Sequence changes in a minibinder for the PCP degradation transcriptional activation protein

The target was the PCP degradation transcriptional activation protein from Pseudomonadota.

Target sequence: MKDLNLLYIFEALWRDHSTSIAAQNLGVTQSAVSSSLKRLRQTYGDRLFMLVGRRMEPTPFCVQVAPRLLESLTLIRAVESQMIEFDPGLCRKTFTLRMLDVGEVVCLPPILKKLASVAPFARINTVGGGMDETLNGLATGRIDLALGFMPTLQTDIHRLPVFSQHFVFAMRRDHPLAGEPLSLENYVACDHLLVEAGRTGNQAVERALIDAGGKDCIKMRVPHHLSGPHLLLDSDMIWTLPCALGRSLARFFPLDIQPLPLPIPAFEIDLYWHDRFHRDPQNKWLREMVSRVLKSQQSVWQ

Starting binder sequence: GDDDDNTRGRRAFIAELRRLLAQNPRTAMAAVLAFQVFNADPGETGDAADELDRVIDEVIDGYFAWVRRRAQ

Backbone model:
């Protein structure tokens, strides 16, 4: 059958026993129903429905074929319903998010809390990797969403800003200068811990220190954030870091978090997904849930 | 593919950073900060990665020069 819309006409006639009632229920003209019935008759070589008294009655051939024709519509509707409906409560998928260790500390806990509540059978993994691996993972579905700032991902990529960040600095709570905002002079006079994360580390922070007159203030460089609070607690070093990370760490470590006396601007963090999955109900649900959770956290991270 | 799209994306970002630095150094610096904090995993090597590193340095240097002029 070349025109599957004829099946909806067949179903209406099977149910309603009248071309006029079928037309009314379908929101089409009676002549459209009659024309469609003529095409059905040509396709099957049978009258299918005949007026007997005041009712359109099915022929014996029609009765024989109707179960399969109606089941075909049921299968078509099931496909359409599956593409529109997603039930997170029944989902057993493992969702994969790309983010760095800062994102895992700051963003993943509230996401996990929400996921456990609304999708208790789903799982979540994170992955790292560079921009090429992230693009390929998003395109193939190995990565469902990526969190960060990835302006090089442009073709067939959707982007949604989800929160902004700014820099602060941290010190141990009993630091000699804790409790009061530091002047720029006192800030640059401290020993600084610099966390260098990969090739594009904290160049901006280091440059700002140099520009403010702190040529030799960097006491220690480490490649990963995990050591940061431990190093601060056993020293008088200070550490310039994103506000959300500082706030998160201060919940568990006795740290004093201070406003940054350097002219470093705030910046925005985005959520990314591939156009191939833009209309996928699972991806849409996931990106909307993640976005809503992260946007709701922004006031907490002030 | 993906390599061609990634190369075009890098060149577009490089061009945008240079344009922003000339017109809106604060926005150029914000883009560099977001990129550095959330893309610290190096991922790529070669001439395109080296060019992006140089442009990032240009943005950082230009931004603080712009800040100093405004402080006068």
């Amino acid at each position: 059958m070349k025109d599957l819309n004829l099946l909806y006409i067949f179903e209406a006639l099977w149910r309603d026993h009248s071309t006029s009632i079928a037309a009314q229920n379908l929101g089409v003209t009676q002549s459209a129903v009659s024309s469609s019935l003529k095409r059905l008759r040509q396709t099957y070589g049978d009258r299918l429905f005949m007026l007997v008294g005041r009712r359109m009655e099915p022929t014996p051939f029609c009765v024989q074929v109707a179960p399969r024709l109606l089941e075909s519509l049921t299968l078509i509707r099931a496909v359409e319903s599956q593409m529109i409906e997603f039930d997170p409560g029944l989902c057993r998928k493992t969702f994969t998010l790309r983010m760095l260790d800062v994102g895992e500390v700051v963003c993943l806990p509230p996401i996990l809390k929400k996921l456990a509540s609304v999708a208790p059978f789903a799982r979540i993994n994170t992955v790292g990797g560079g921009m090429d691996e992230t693009l390929n993972g998003l395109a193939t579905g190995r990565i469902d969403l990526a969190l960060g700032f990835m302006p090089t991902l442009q073709t067939d990529i959707h982007r949604l800003p989800v929160f902004s960040q700014h820099f602060v600095f941290a010190m141990r709570r009993d630091h000699p200068l804790a409790g009061e905002p530091l002047s720029l002079e006192n800030y640059v006079a401290c020993d600084h811990l610099l966390v260098e994360a990969g090739r594009t580390g904290n160049q901006a922070v280091e440059r700002a220190l140099i520009d403010a007159g702190g040529k030799d203030c960097i006491k220690m460089r480490v490649p990963h954030h995990l050591s940061g609070p431990h190093l601060l607690l056993d020293s008088d070093m200070i550490w310039t870091l994103p506000c959300a990370l500082g706030r998160s760490l201060a919940r568990f470590f006795p740290l004093d978090i201070q406003p940054l006396p350097l002219p470093i601007p705030a910046f925005e963090i985005d959520l990314y997904w591939h156009d191939r999955f833009h209309r996928d109900p699972q991806n849409k649900w996931l990106r909307e849930m993640v976005s809503r959770v992260l946007k709701s956290q922004q006031s907490v991270w002030q | 593919g993906d390599d061609d799209d990634n190369t075009r994306g890098r060149r577009a970002f490089i061009a945008e950073l240079r344009r922003l630095l000339a017109q809106n150094p604060r926005t150029a610096m914000a883009a560099v900060l977001a990129f550095q904090v959330f893309n610290a995993d190096p991922g790529e090597t070669g001439d395109a990665a080296d060019e992006l590193d140089r442009v990032i340095d240009e943005v950082i240097d230009g931004y603080f020069a712009w800040v100093r002029r405004r402080a006068q």

Every structure and outcome here reflects a computer prediction of the interface, not a laboratory measurement.

1. The first design was N39->Q/Y63->R. On binder helix 2, N39 had hydrogen-bonded to target R98 and the F149 backbone. On helix 3, Y63 had bonded to the backbone of target P263 and leaned on P265. The pair was predicted to impair binding severely, and the starting binder remained the parent sequence. No reliable pose emerged, so we cannot inspect new contacts or say which change did the damage.

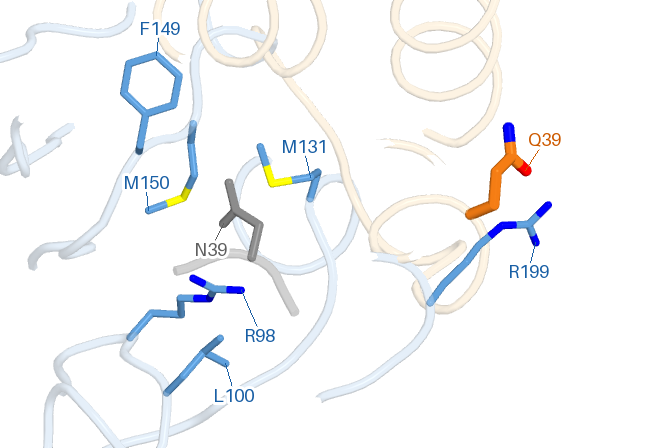
N39->Q, overlaid on the earlier pose, with the old side chain gray, the new one orange, and target residues including R98, M131 and F149 blue. In every panel, a dashed line is a polar contact in that particular model; the text counts only contacts that most of the models share.

2. Next came D5->A/R26->E/Q36->L. D5, on helix 1, had touched target T155. On helix 2, R26 had met target P265, while Q36 lay against T200 and hydrogen-bonded to Q203. The combination was predicted to be neutral and was not kept. A5 only grazed the target, E26 still reached P265, and L36 rested on T200 and G201. The bond to target Q203 therefore seemed dispensable.

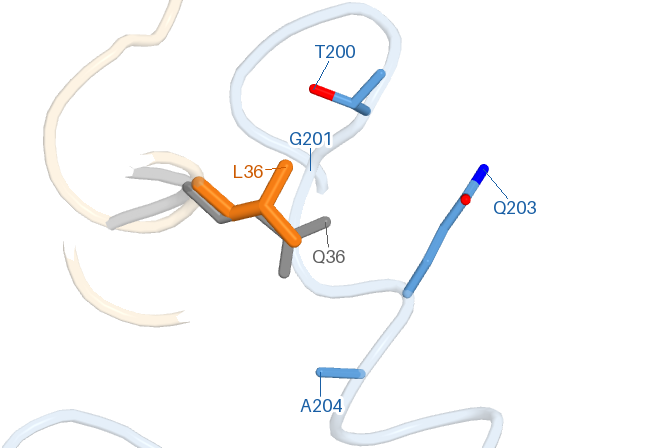
Q36->L beside target T200, G201 and Q203.

3. V37->W/E44->Y/F64->M involved helix 2, the following loop and helix 3. V37 had contacted target F167 and F267, E44 had made only glancing contacts, and F64 had covered target R207, A208 and D211. This design scored level with the parent sequence, which stayed. W37 spread to target V102, H225 and P242, among others, and Y44 found T200, but M64 retained only A208. Gains and losses may have cancelled.

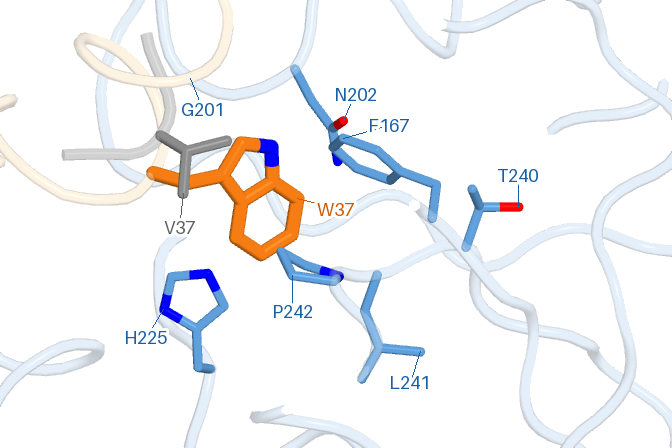
V37->W among target F167, N202, H225 and P242.

4. Before R10->L/A30->S/F35->Y, R10 on helix 1 had formed a salt bridge with target D132 and touched T152. On helix 2, A30 had sat against target F267 and F35 against P151. The result was a predicted gain, and all three changes entered the parent sequence. L10 kept target T152 without the bridge, S30 added a hydrogen bond to the A266 backbone, and Y35 reached F149 as well as P151. The broader aromatic contact or the new bond may have helped, though no change was tested alone.

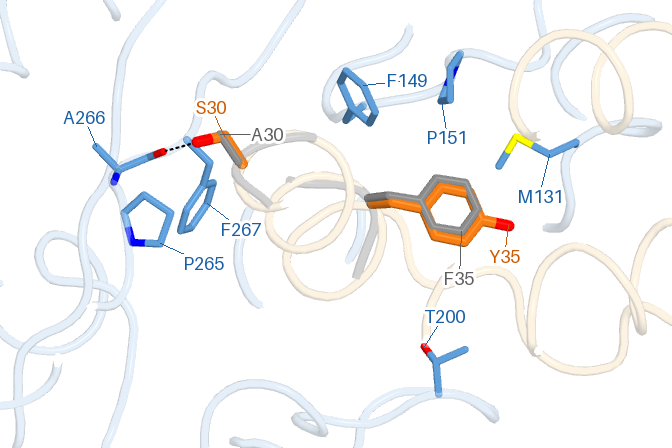
A30->S/F35->Y with target F149, P151, A266 and F267.

5. M29->K/Q36->S altered helix 2, where M29 had nestled against target A204 and P265, and Q36 had engaged T200 and Q203. The design was predicted to bind far worse and was dropped. Both new side chains only skimmed the target, and binder L33 lost target F267. Since leucine had been tolerated at position 36, a charged lysine on a nonpolar patch was the likelier cause, although serine may also have been too short.

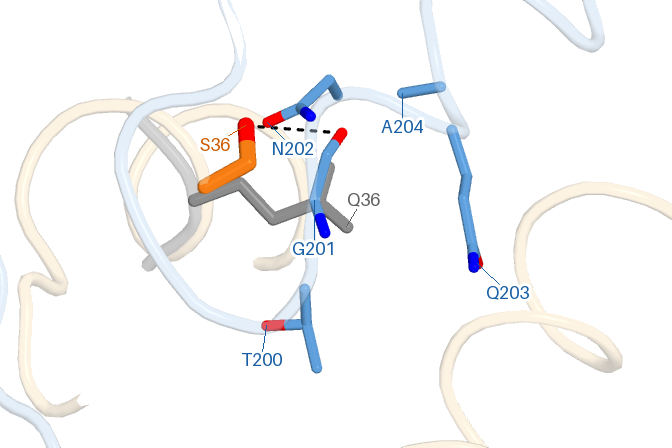
Q36->S near target T200, N202 and Q203.

6. Y35->V/N39->R also lay on helix 2. Y35 had covered target F149 and P151, while N39 bonded to R98 and the F149 backbone. These changes were predicted to be deleterious, so the parent sequence stood. V35 no longer reached target P151, and R39 gave up both bonds and sat close to target R199. Reduced packing and repulsion between the arginines were both plausible causes.

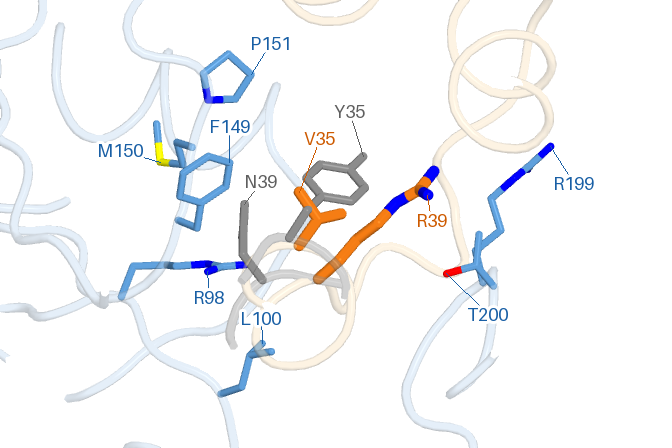
Y35->V/N39->R with target R98, F149, P151 and R199.

7. Then came L33->F/N39->D/D61->N. L33, on helix 2, had fitted among target F167, I264, P265 and F267. N39 had held the bonds just described, and D61, on helix 3, had paired with target R207. Predicted binding was essentially unchanged, and nothing was carried forward. F33 traded target P265 and F267 for A204, while N61 hydrogen-bonded to R207. D39 formed a salt bridge with target R199, perhaps compensating for the lost asparagine bonds.

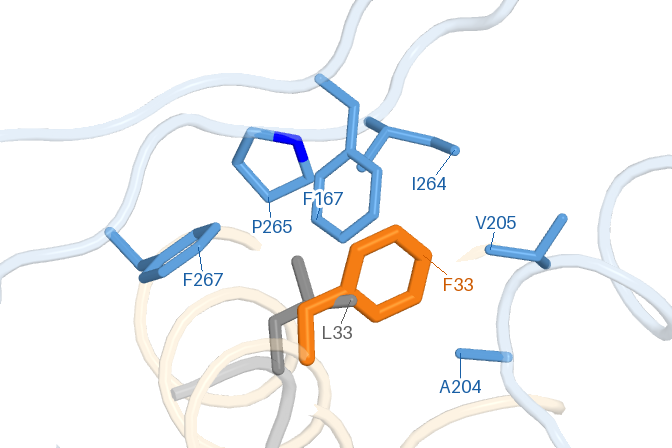
L33->F among target F167, A204, I264 and F267.

8. In A34->M/N39->T/D57->G, the original A34 on helix 2 had faced target F149 and F267. N39 had bonded to target R98 and F149, and D57 on helix 3 had scarcely reached Q203. This design scored above the parent sequence and replaced it. M34 extended along target E268, I269 and D270, and G57 remained marginal. T39 kept the bond to the target's F149 backbone and made a backbone hydrogen bond with R98. A compact polar residue may have suited that spot, although the credit could not be divided.

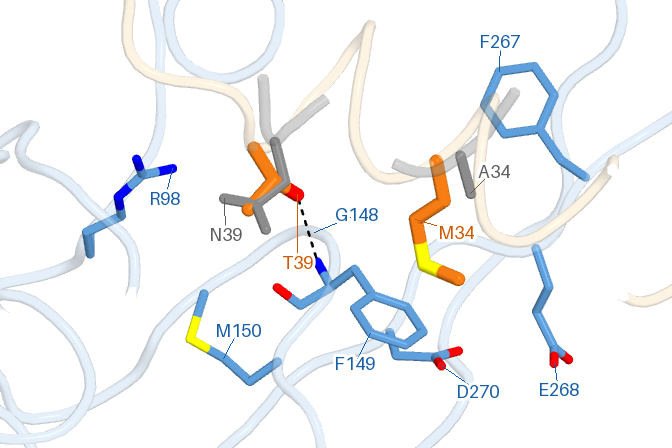
A34->M/N39->T beside target R98, F149, E268 and D270.

9. S30->Y/M34->I/F38->I ran along helix 2. S30 had bonded to the backbone of target A266, and M34 had stretched from F149 to D270. F38 had occupied a pocket lined by target V102, G103, F163, Q165, F267 and I269. A large predicted loss followed, and the design was discarded. I38 touched only target L147 and G148, I34 lay against G148, F149 and F267, and Y30 met P265 without the serine's bond. The vacated pocket probably mattered, but so might tyrosine's bulk or isoleucine's lower preference for helices.

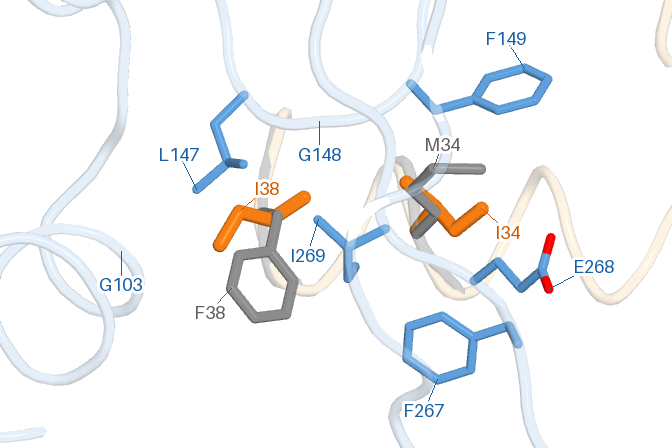
M34->I/F38->I with target L147, G148, F267 and I269.

10. For E16->M/V67->L, E16 on helix 1 had hovered near target F149 and P151, and V67 on helix 3 had touched P263. The prediction showed neither gain nor loss, and the parent sequence was retained. M16 settled onto target F149 and P151, and L67 kept P263. Binder A12 lost target P151, however, so packing may simply have been redistributed.

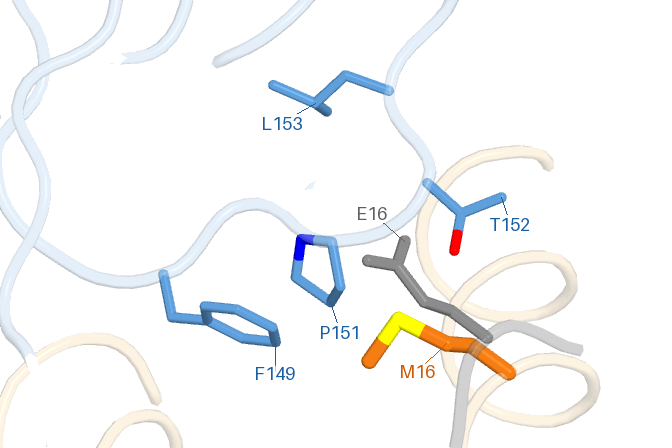
E16->M near target F149, P151 and T152.

11. F13->L/M34->A shortened two side chains. F13, on helix 1, had contacted target M131, F149 and P151, while M34 had reached the strand around I269. The pair was predicted to improve binding and joined the parent sequence. L13 held target F149 and P151, and A34 again met F149 and F267. Binder F38 also gained target V106, and T39 gained M150. Less bulk may have let these neighbours seat better, and methionine evidently was not required at position 34.

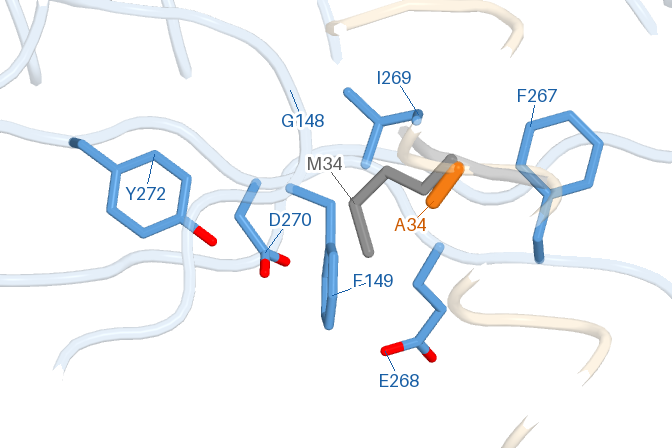
M34->A beside target F149, F267, I269 and D270.

12. D2->S/T7->S/G57->D changed early helix 1 and restored an aspartate on helix 3. D2 had no lasting target contact, T7 had brushed target D132, and G57 had brushed Q203. The design scored about the same as the parent sequence and was set aside. The replacements were just as loosely engaged, suggesting that glycine at 57 had contributed little to design 8.

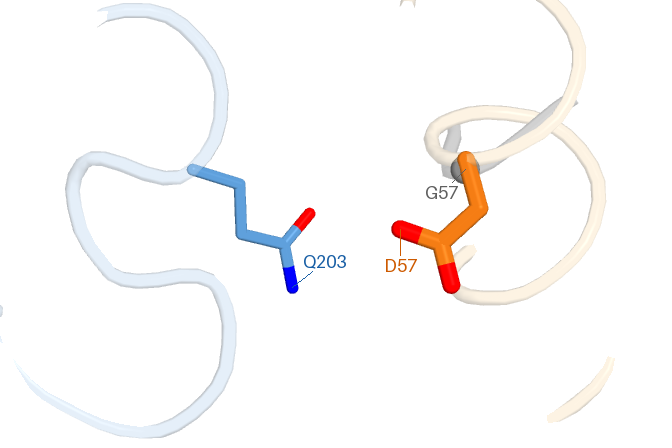
G57->D near target Q203.

13. Before S30->A/I60->L, S30 had bonded to target A266 and touched F267, while I60 on helix 3 lay across Q203, A204 and R207. The changes were predicted to be neutral and were not adopted. L60 kept the same partners, and A30 kept target F267 but lost the bond. That made the serine hydroxyl a less likely explanation for design 4.

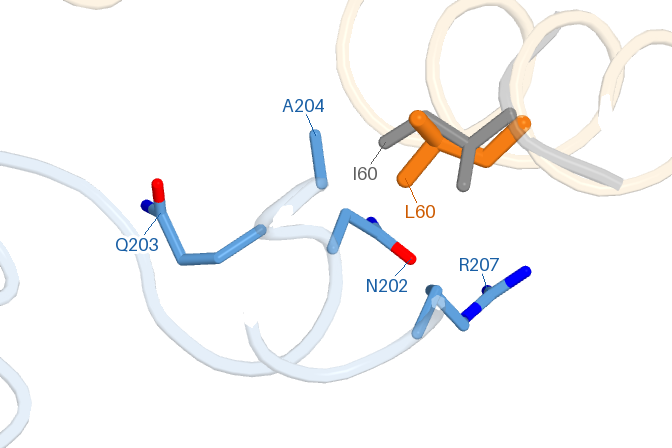
I60->L against target Q203, A204 and R207.

14. With A34->K/T39->I/A49->T, we returned to A34, between target F149 and F267, and T39, bonded to R98 and F149. A49, on helix 3, had hardly met target R199. This design scored far below the parent sequence and was rejected. K34 formed a salt bridge with target D270 and T49 contacted R199, but I39 lost the F149 backbone bond. Binder L13 and E16 also left target P151, and F38 left V106. Added bulk may have unseated the helices, outweighing the new bridge.

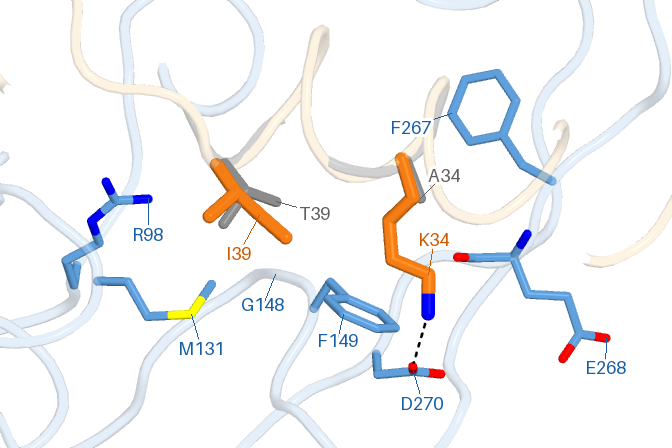
A34->K/T39->I with target R98, F149, E268 and D270.

15. In R8->E/E16->L/D53->E, R8 on helix 1 had made a backbone hydrogen bond with target D132, and E16 had touched P151. D53, on helix 3, had paired with target R199. No real shift in binding was predicted, and the parent sequence stayed. E8 and E53 preserved those interactions, as one might expect of a backbone bond and a conserved charge. L16 added target F149 but, like methionine earlier, brought no evident benefit.

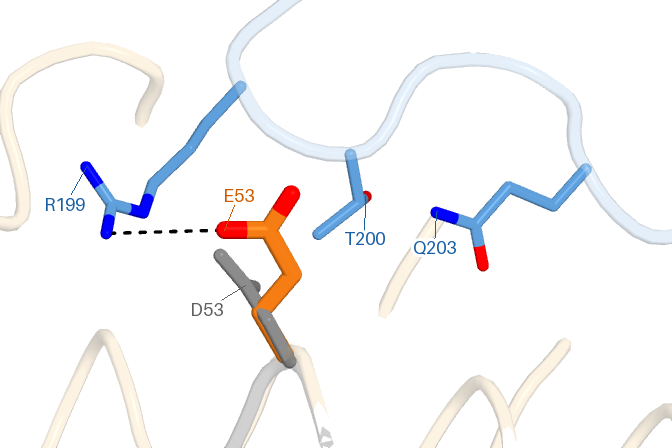
D53->E beside target R199, T200 and Q203.

The best sequence overall was design 11, which carried R10->L/F13->L/A30->S/F35->Y/N39->T/D57->G and was predicted to bind far better than the start, with a confidently modelled interface.

Final binder sequence: GDDDDNTRGLRALIAELRRLLAQNPRTAMSAVLAYQVFTADPGETGDAADELDRVIGEVIDGYFAWVRRRAQ

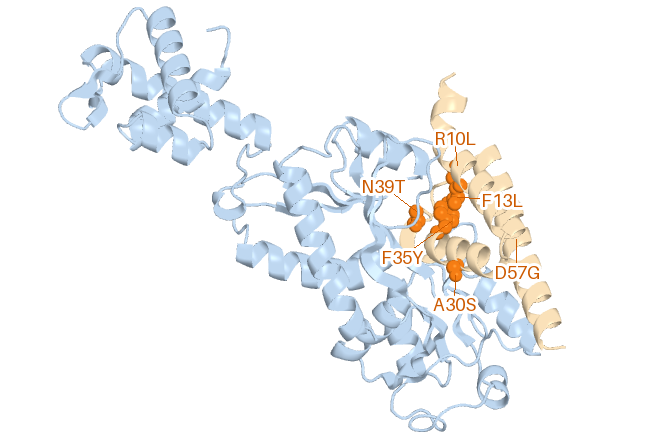
The whole final complex, with the target pale blue, the binder pale orange, and side chains that differ from the start as orange spheres.

So what does this target want? Changes always came in groups, so individual preferences are inferences. The predictions favored a hydrophobic face on binder helix 2: M29, L33 and V37 against the target surface around F167, P265 and F267, an aromatic residue at 35, and F38 in the pocket by target V102 and I269. They favored alanine at binder position 34, with methionine tolerated, and a short polar residue at 39, particularly threonine.

On either side, the favored design placed binder L13 on target F149 and P151. Its helix 3 offered nonpolar or aromatic side chains at 60, 63, 64 and 67, and acidic ones toward target R199 and R207. The predictions argued against combinations that put positive charge at binder positions 29, 34, 39 or 63, placed glutamine or isoleucine at 39, or removed the rings at 35 or 38. Extra contacts alone did not ensure a predicted gain.